# Side-chain replacements in a minibinder against Damage response protein 1

The target was Damage response protein 1 from *Golovinomyces cichoracearum*.

Target sequence: MSLLERASHLKPASPPSIPAAPIPTVFRTFTPPALLPFNGQNDMPVFLAVRGKVYDVSVGRSFYGPGGPYENFAGRDASRGLAKGSFDVEMLTKDLEGPLDTLDDLNAEELESLQGWEDKFNEKYLVVGKLISVKQEQEQKNEKPKA

Starting binder sequence: MEIRVYEEDLNPEDVPEAIEAKIRLIELYKDGELKDVIRVAYLTRERKGETYIVARVRVPGGGLNKVVYLRSKEELERFVEEVLEKAVEEVERQ

Predicted complex (target, then binder):
């Protein structure tokens, strides 16, 4: 009998009454700790955040993934570093459980630079979510039934 | 010691204002065996009439993983030469 185990001609799941594949564009929230694994290591996609939007930059992994010039920002909020053109560790959020970088101290030139990055990213890459703080995520869970 | 150099063009449109991008591999052989690789991933950006280079240099054998900003290809080549000299010294010590 045992043809069920030997016949590997069936991997088709039951016919779906739902979309045949998950839609990767379902907008989700990311906290800084939740974003961190999307850094191109272990075949992970490369995500990064710019001004609160999380982009999938995997098609540009030669630049933003391991070994690329902008590797430091993989899985991170890249806003300050891109705005200032700096890879100093101070450009990255030190306390992933703490508040998000407000960017309130950026001058007009830095904001113009950051805007250029955001414009290119909106043109080239899919937005897969938004960045929220761990505190904001906790508040959303506690207030989930908001009208 | 044998040194082999390879270079590949990348698409600069993935980075704002980038006009050129490349990966350079510099392989260090000793006695026919690959001992280390210097990987230089760099791009040239042009902003408001000025150009500069952003480069990431990785040398696994020495644990180097560093990004630098450079004002010219001449500065890039000087930096890469310094990295190469150190990597050669480390391989020869083995």
């Amino acid at each position: 009998m045992s043809l069920l185990e030997r016949a590997s001609h069936l991997k088709p799941a039951s016919p779906p009454s739902i979309p045949a594949a998950p839609i990767p564009t379902v907008f989700r929230t990311f906290t800084p700790p939740a974003l961190l694994p999307f850094n191109g290591q272990n075949d992970m996609p490369v995500f990064l955040a710019v001004r609160g939007k999380v982009y999938d930059v995997s098609v540009g992994r030669s630049f933003y993934g391991p070994g690329g010039p902008y590797e430091n920002f993989a899985g991170r909020d890249a806003s300050r570093g891109l705005a200032k053109g700096s890879f100093d560790v101070e450009m990255l959020t030190k306390d992933l459980e703490g508040p998000l970088d407000t960017l309130d101290d950026l001058n007009a030139e830095e904001l113009e630079s950051l805007q250029g990055w955001e414009d290119k990213f909106n043109e080239k890459y899919l937005v897969v979510g938004k960045l929220i703080s761990v505190k904001q995520e906790q508040e959303q869970k506690n207030e989930k039934p908001k009208a | 010691m044998e040194i082999r150099v390879y270079e590949e063009d990348l698409n600069p449109e993935d980075v704002p204002e980038a006009i050129e991008a490349k990966i350079r591999l510099i392989e260090l052989y000793k006695d026919g065996e690959l001992k280390d690789v210097i990987r230089v991933a760099y791009l040239t950006r042009e902003r408001k009439g000025e150009t500069y280079i952003v480069a990431r240099v990785r040398v696994p054998g020495g644990g180097l993983n560093k990004v630098v900003y450079l004002r010219s290809k001449e500065e890039l080549e000087r930096f890469v030469e310094e990295v190469l000299e150190k990597a050669v010294e480390e391989v020869e010590r083995q």

All structures and binding outcomes described here were computed, and none was measured.

## 1. Arg56Phe

Compared with the starting design, the binder carrying Arg56Phe showed a large loss of predicted affinity. From the binder's fourth strand, Arg56 had formed a salt bridge with target Glu71 and hydrogen bonds to Asn72 and the backbone of Gly68 and Pro69. Phenylalanine can supply none of these, which probably explains why the mutant could not be placed reliably on the target.

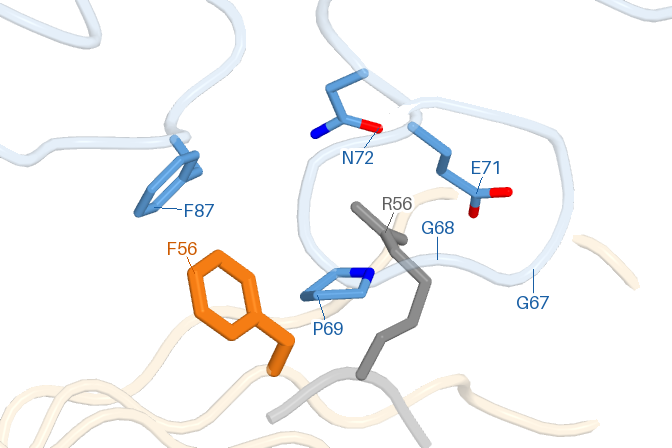
Arg56Phe near target Gly68, Pro69, Glu71 and Asn72, with the old side chain gray, the new one orange and target residues blue. In every panel, a dashed line is a polar contact in that particular model; a bond that most other predictions lack is treated as absent in the text.

## 2. Pro16Asp

The model suggested that Pro16Asp left affinity far lower than before. Pro16, in a binder loop, had rested against Trp117 and Lys120 of a target helix. The mutant had no dependable bound arrangement, perhaps because a small, charged side chain covers tryptophan poorly.

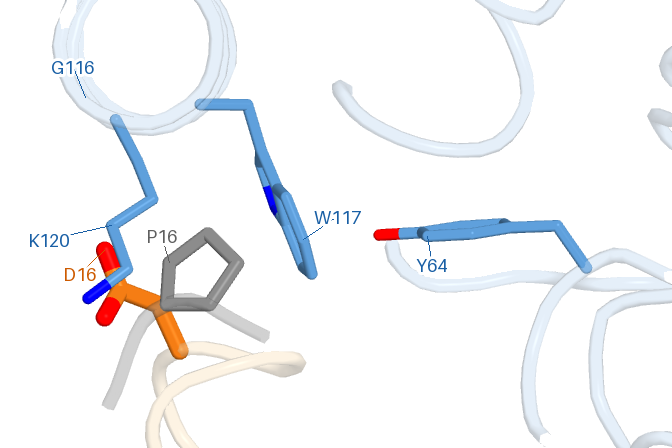
Pro16Asp beside target Trp117 and Lys120.

## 3. Val67Arg

The Val67Arg mutant was predicted to bind much less strongly than the starting design. Val67, on the binder's fifth strand, had lain against target Phe87. A long, charged side chain presumably suited this hydrophobic contact badly, and the model settled on no convincing complex.

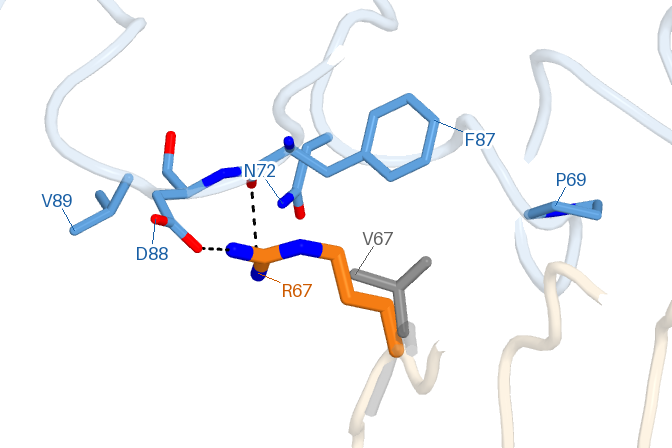
Val67Arg with target Phe87 and its neighbors.

## 4. Arg47His

The computed effect of Arg47His on binding was unfavorable. Arg47 had reached from the binder's third strand to target Ser113, whereas the shorter histidine made no consistent contact, suggesting that reach mattered here. The starting design remained the best design so far.

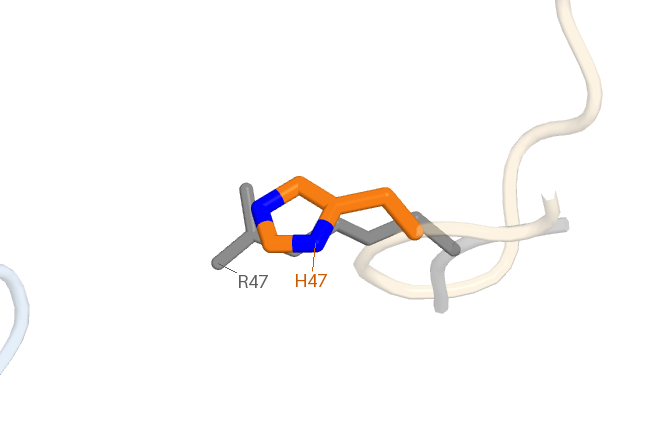
Arg47His, with the old binder overlaid on the new pose and no target residue close enough to draw.

## 5. Pro16Tyr

Pro16Tyr was predicted to be a stronger binder than the starting design. Tyrosine kept proline's contacts with target Trp117 and Lys120 and added Gly116, its broad ring plausibly covering more of the helix. Salt bridges also appeared from binder Glu13 to target Lys120 and from binder Arg47 to target Glu112. The replacement was carried forward.

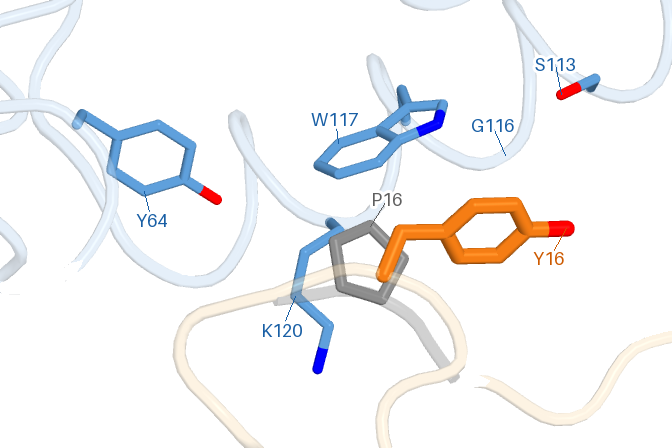
Pro16Tyr beside target Gly116, Trp117 and Lys120.

## 6. Arg39His

Under Arg39His, modelled binding was essentially unaffected. Histidine, like arginine, lay against target Gly67 from the binder's third strand, so this contact seemed not to require a long, charged side chain. Binder Arg47 lost its salt bridge to target Glu112 at no evident cost. The replacement was not retained.

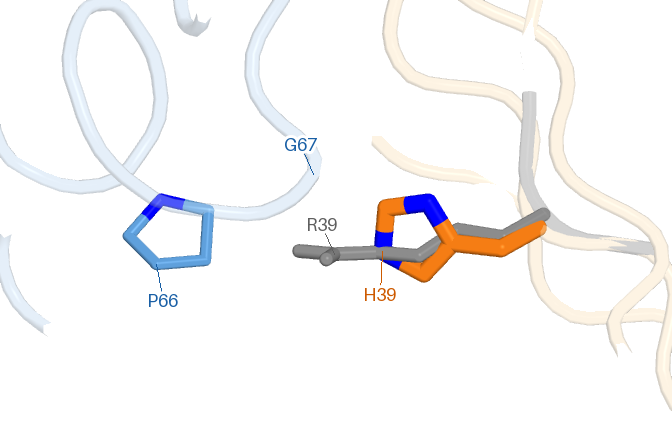
Arg39His near target Pro66 and Gly67.

## 7. Asp14Val

Relative to the best design so far, Asp14Val showed a loss of predicted affinity. In this binder loop, valine preserved the contact with target Phe63 and the backbone hydrogen bonds to Tyr64 and Tyr125, but not aspartate's salt bridge with Lys124. Binder Glu13 paired with that lysine instead, apparently without making up the difference. Binder Arg47 also lost its bridge to target Glu112, and Arg56 its hydrogen bond to the target Pro69 backbone.

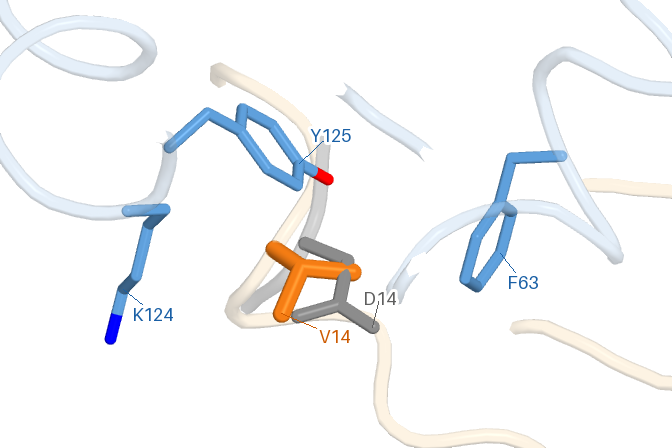
Asp14Val near target Phe63, Lys124 and Tyr125, with the old binder overlaid on the new pose.

## 8. Tyr16Lys

According to the model, Tyr16Lys lowered affinity sharply. Lysine still touched target Gly116 and Trp117 but no longer Lys120, whose like charge may have repelled it. Binder Glu13 lost its bridge to that lysine, and binder Arg47 left target Glu112 and Ser113. Together with the aspartate result, this suggested that position 16 preferred an uncharged ring to either charge.

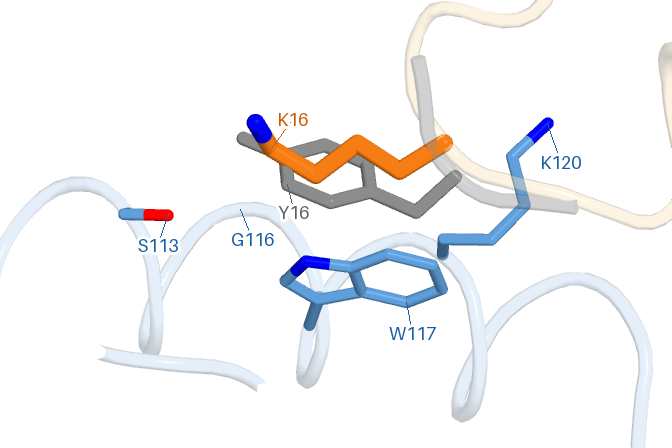
Tyr16Lys beside target Gly116, Trp117 and Lys120, with the old binder overlaid on the new pose.

## 9. Val54Pro

In the prediction, Val54Pro bound far less strongly than the best design so far. Proline kept valine's contact with target Phe87, but it lacks a backbone amide hydrogen and may have distorted the binder's fourth strand. Consistent with a wider disturbance, binder Tyr69 lost its hydrogen bond to the target Gly85 backbone, and binder Arg47 parted from target Glu112 and Ser113.

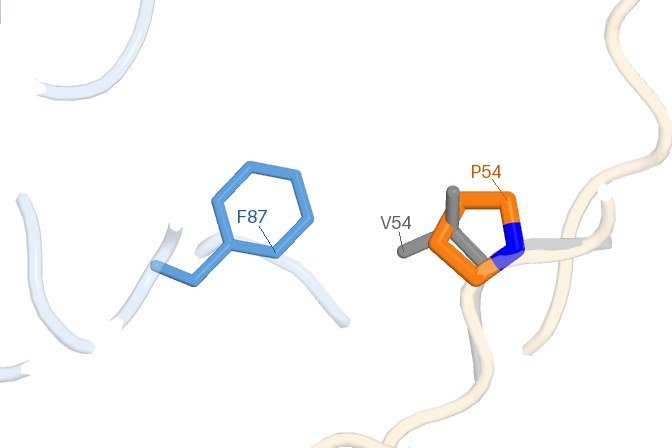
Val54Pro beside target Phe87, with the old binder overlaid on the new pose.

## 10. Arg56Thr

The predicted effect of Arg56Thr on binding was strongly unfavorable. As with phenylalanine, no trustworthy complex emerged. Threonine is polar but short and neutral, so the two results suggested that arginine's length, charge and hydrogen-bond donors were needed to engage target Glu71, Asn72 and the adjoining loop.

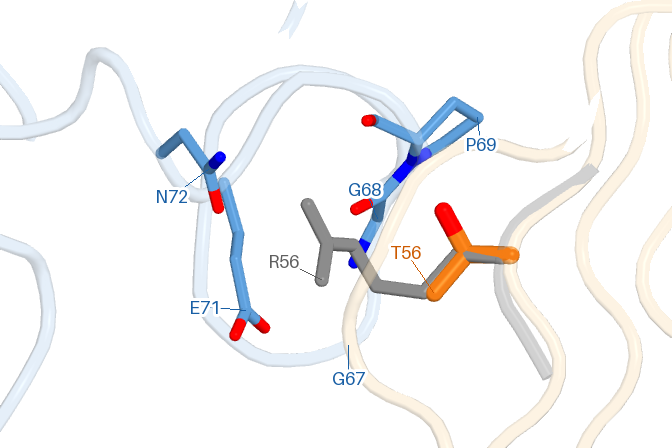
Arg56Thr near target Gly68, Pro69, Glu71 and Asn72, with the mutant overlaid on the earlier design's pose.

## 11. Ala41Val

Ala41Val was computed to be a stronger binder than the best design so far. Both residues met target Pro69 from the binder's third strand, and the larger valine may have fitted its ring more snugly. Contacts also appeared near the target's N-terminus: binder Tyr6 touched Leu3 and Arg6, and binder Glu8 hydrogen-bonded to the Leu3 backbone. The bridge from binder Arg47 to target Glu112 disappeared. Ala41Val was kept alongside Pro16Tyr.

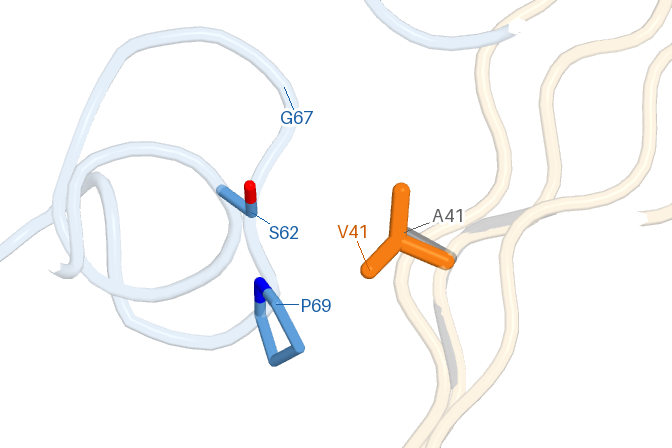
Ala41Val near target Ser62, Gly67 and Pro69, with the old binder overlaid on the new pose.

## 12. Val15Ala

With Val15Ala, predicted binding was much worse. Val15, in the binder loop, had nestled among target Phe63, Tyr70 and Trp117. Alanine lost Phe63 and only grazed Tyr64, Tyr70, Trp117 and Lys120, probably leaving the aromatic pocket underfilled. Binder Tyr69 gained hydrogen bonds to target Asp88 and the Phe87 backbone, but binder Leu25, Arg56 and Val67 lost interactions with target Arg6, Pro69 and Phe87, respectively.

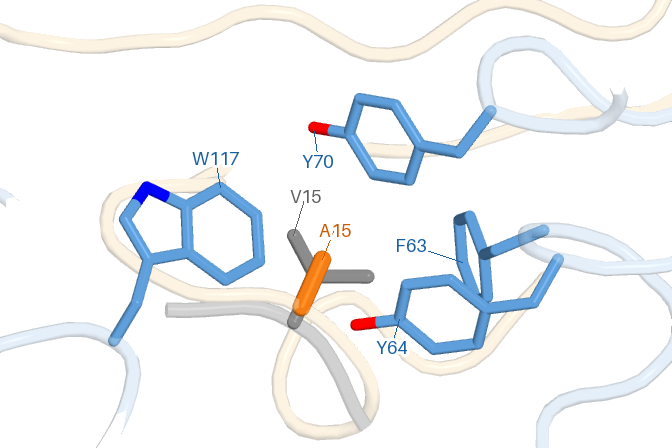
Val15Ala among target Phe63, Tyr64, Tyr70 and Trp117.

## 13. Glu7Ala

Against the best design so far, the binder carrying Glu7Ala showed reduced computed affinity. Glutamate and alanine alike merely brushed target Leu3 from the binder's first strand, so the contacts did not explain the loss.

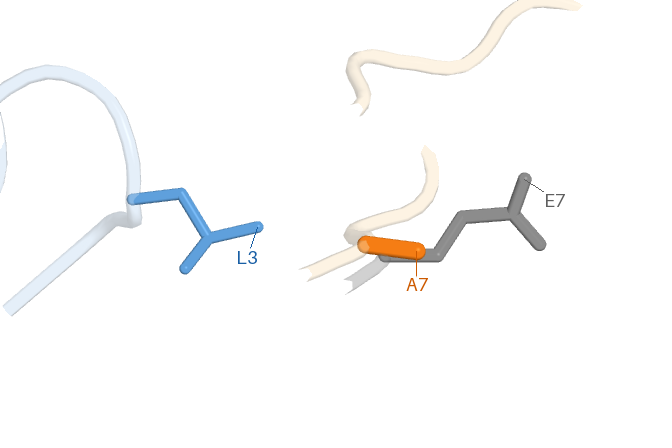
Glu7Ala near target Leu3.

## 14. Tyr69Leu

The model indicated that Tyr69Leu left affinity higher than before. On the binder's fifth strand, leucine kept the contact with target Phe87 but gave up tyrosine's hydrogen bond to the Gly85 backbone. Binder Leu25 also lost its contact with target Arg6, and binder Arg58 a salt bridge with target Glu71. Leucine may have fitted Phe87 better, although no new contact accounted for the gain. It joined the two replacements already kept.

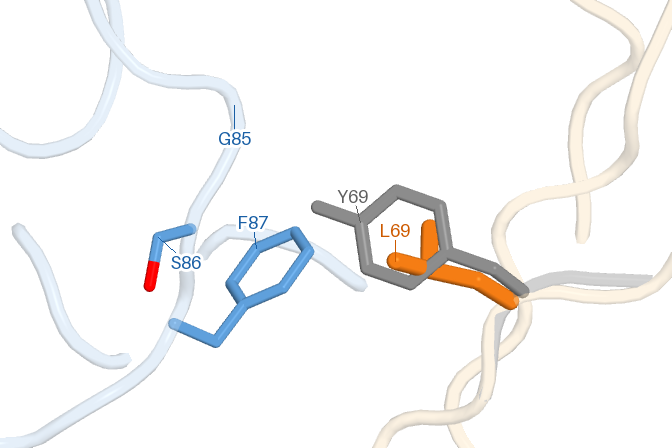
Tyr69Leu beside target Gly85, Ser86 and Phe87.

## 15. Leu10Asn

The Leu10Asn mutant was expected to bind less strongly than the best design so far. Leu10, in the binder loop, had packed against target Ser62 and Phe63. Asparagine hydrogen-bonded to Ser62 and still touched Phe63, while binder Arg39 lost contact with target Gly67. The polar amide was probably a poorer partner for the phenyl ring, and it was not retained.

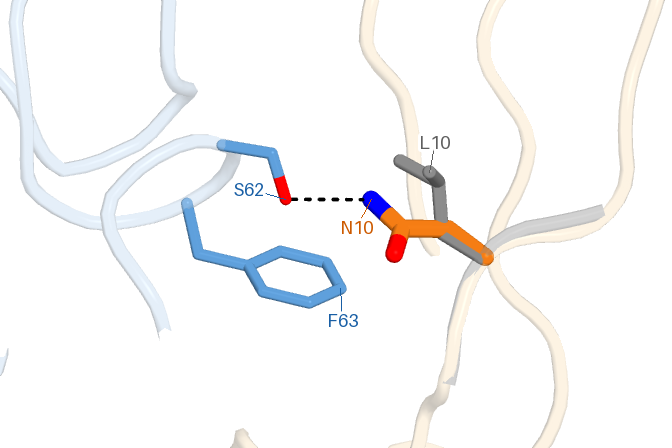
Leu10Asn beside target Ser62 and Phe63, with the old binder overlaid on the new pose.

## The resulting design and the target's preferences

The best design overall was Pro16Tyr/Ala41Val/Tyr69Leu, which had a confidently modelled interface and was predicted to bind far better than the starting design.

Final binder sequence: MEIRVYEEDLNPEDVYEAIEAKIRLIELYKDGELKDVIRVVYLTRERKGETYIVARVRVPGGGLNKVVLLRSKEELERFVEEVLEKAVEEVERQ

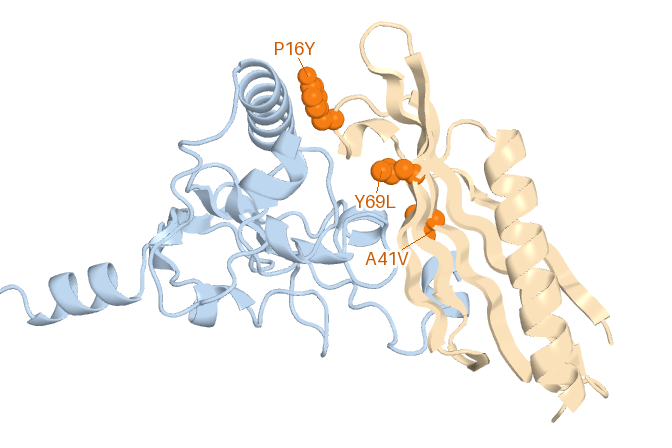
The final complex, with the target pale blue, the binder pale orange and the side chains that differ from the start shown as orange spheres.

The predictions favored hydrophobic cover for the target's rings. Binder Val15 sat among target Phe63, Tyr70 and Trp117, with Leu10 also on Phe63 and the aromatic Tyr16 along Gly116, Trp117 and Lys120. Binder Val41 met target Pro69, while binder Val54, Val67 and Leu69 gathered around target Phe87.

Around these patches, the predictions favored particular charged residues: binder Arg56 for target Glu71, Asn72 and the nearby backbone, binder Asp14 for target Lys124, and the long Arg47 for target Ser113. Position 39 tolerated histidine, and Glu7 was preferred to alanine for unclear reasons.

The changes to avoid, by these predictions, were loss of Arg56 or Asp14, charge at binder position 16 or 67, a smaller side chain at 15, a polar one at 10, and proline in the strand at 54. An extra hydrogen bond was no guarantee of stronger predicted binding, and close nonpolar packing appeared the better choice beside target Phe63 and Phe87.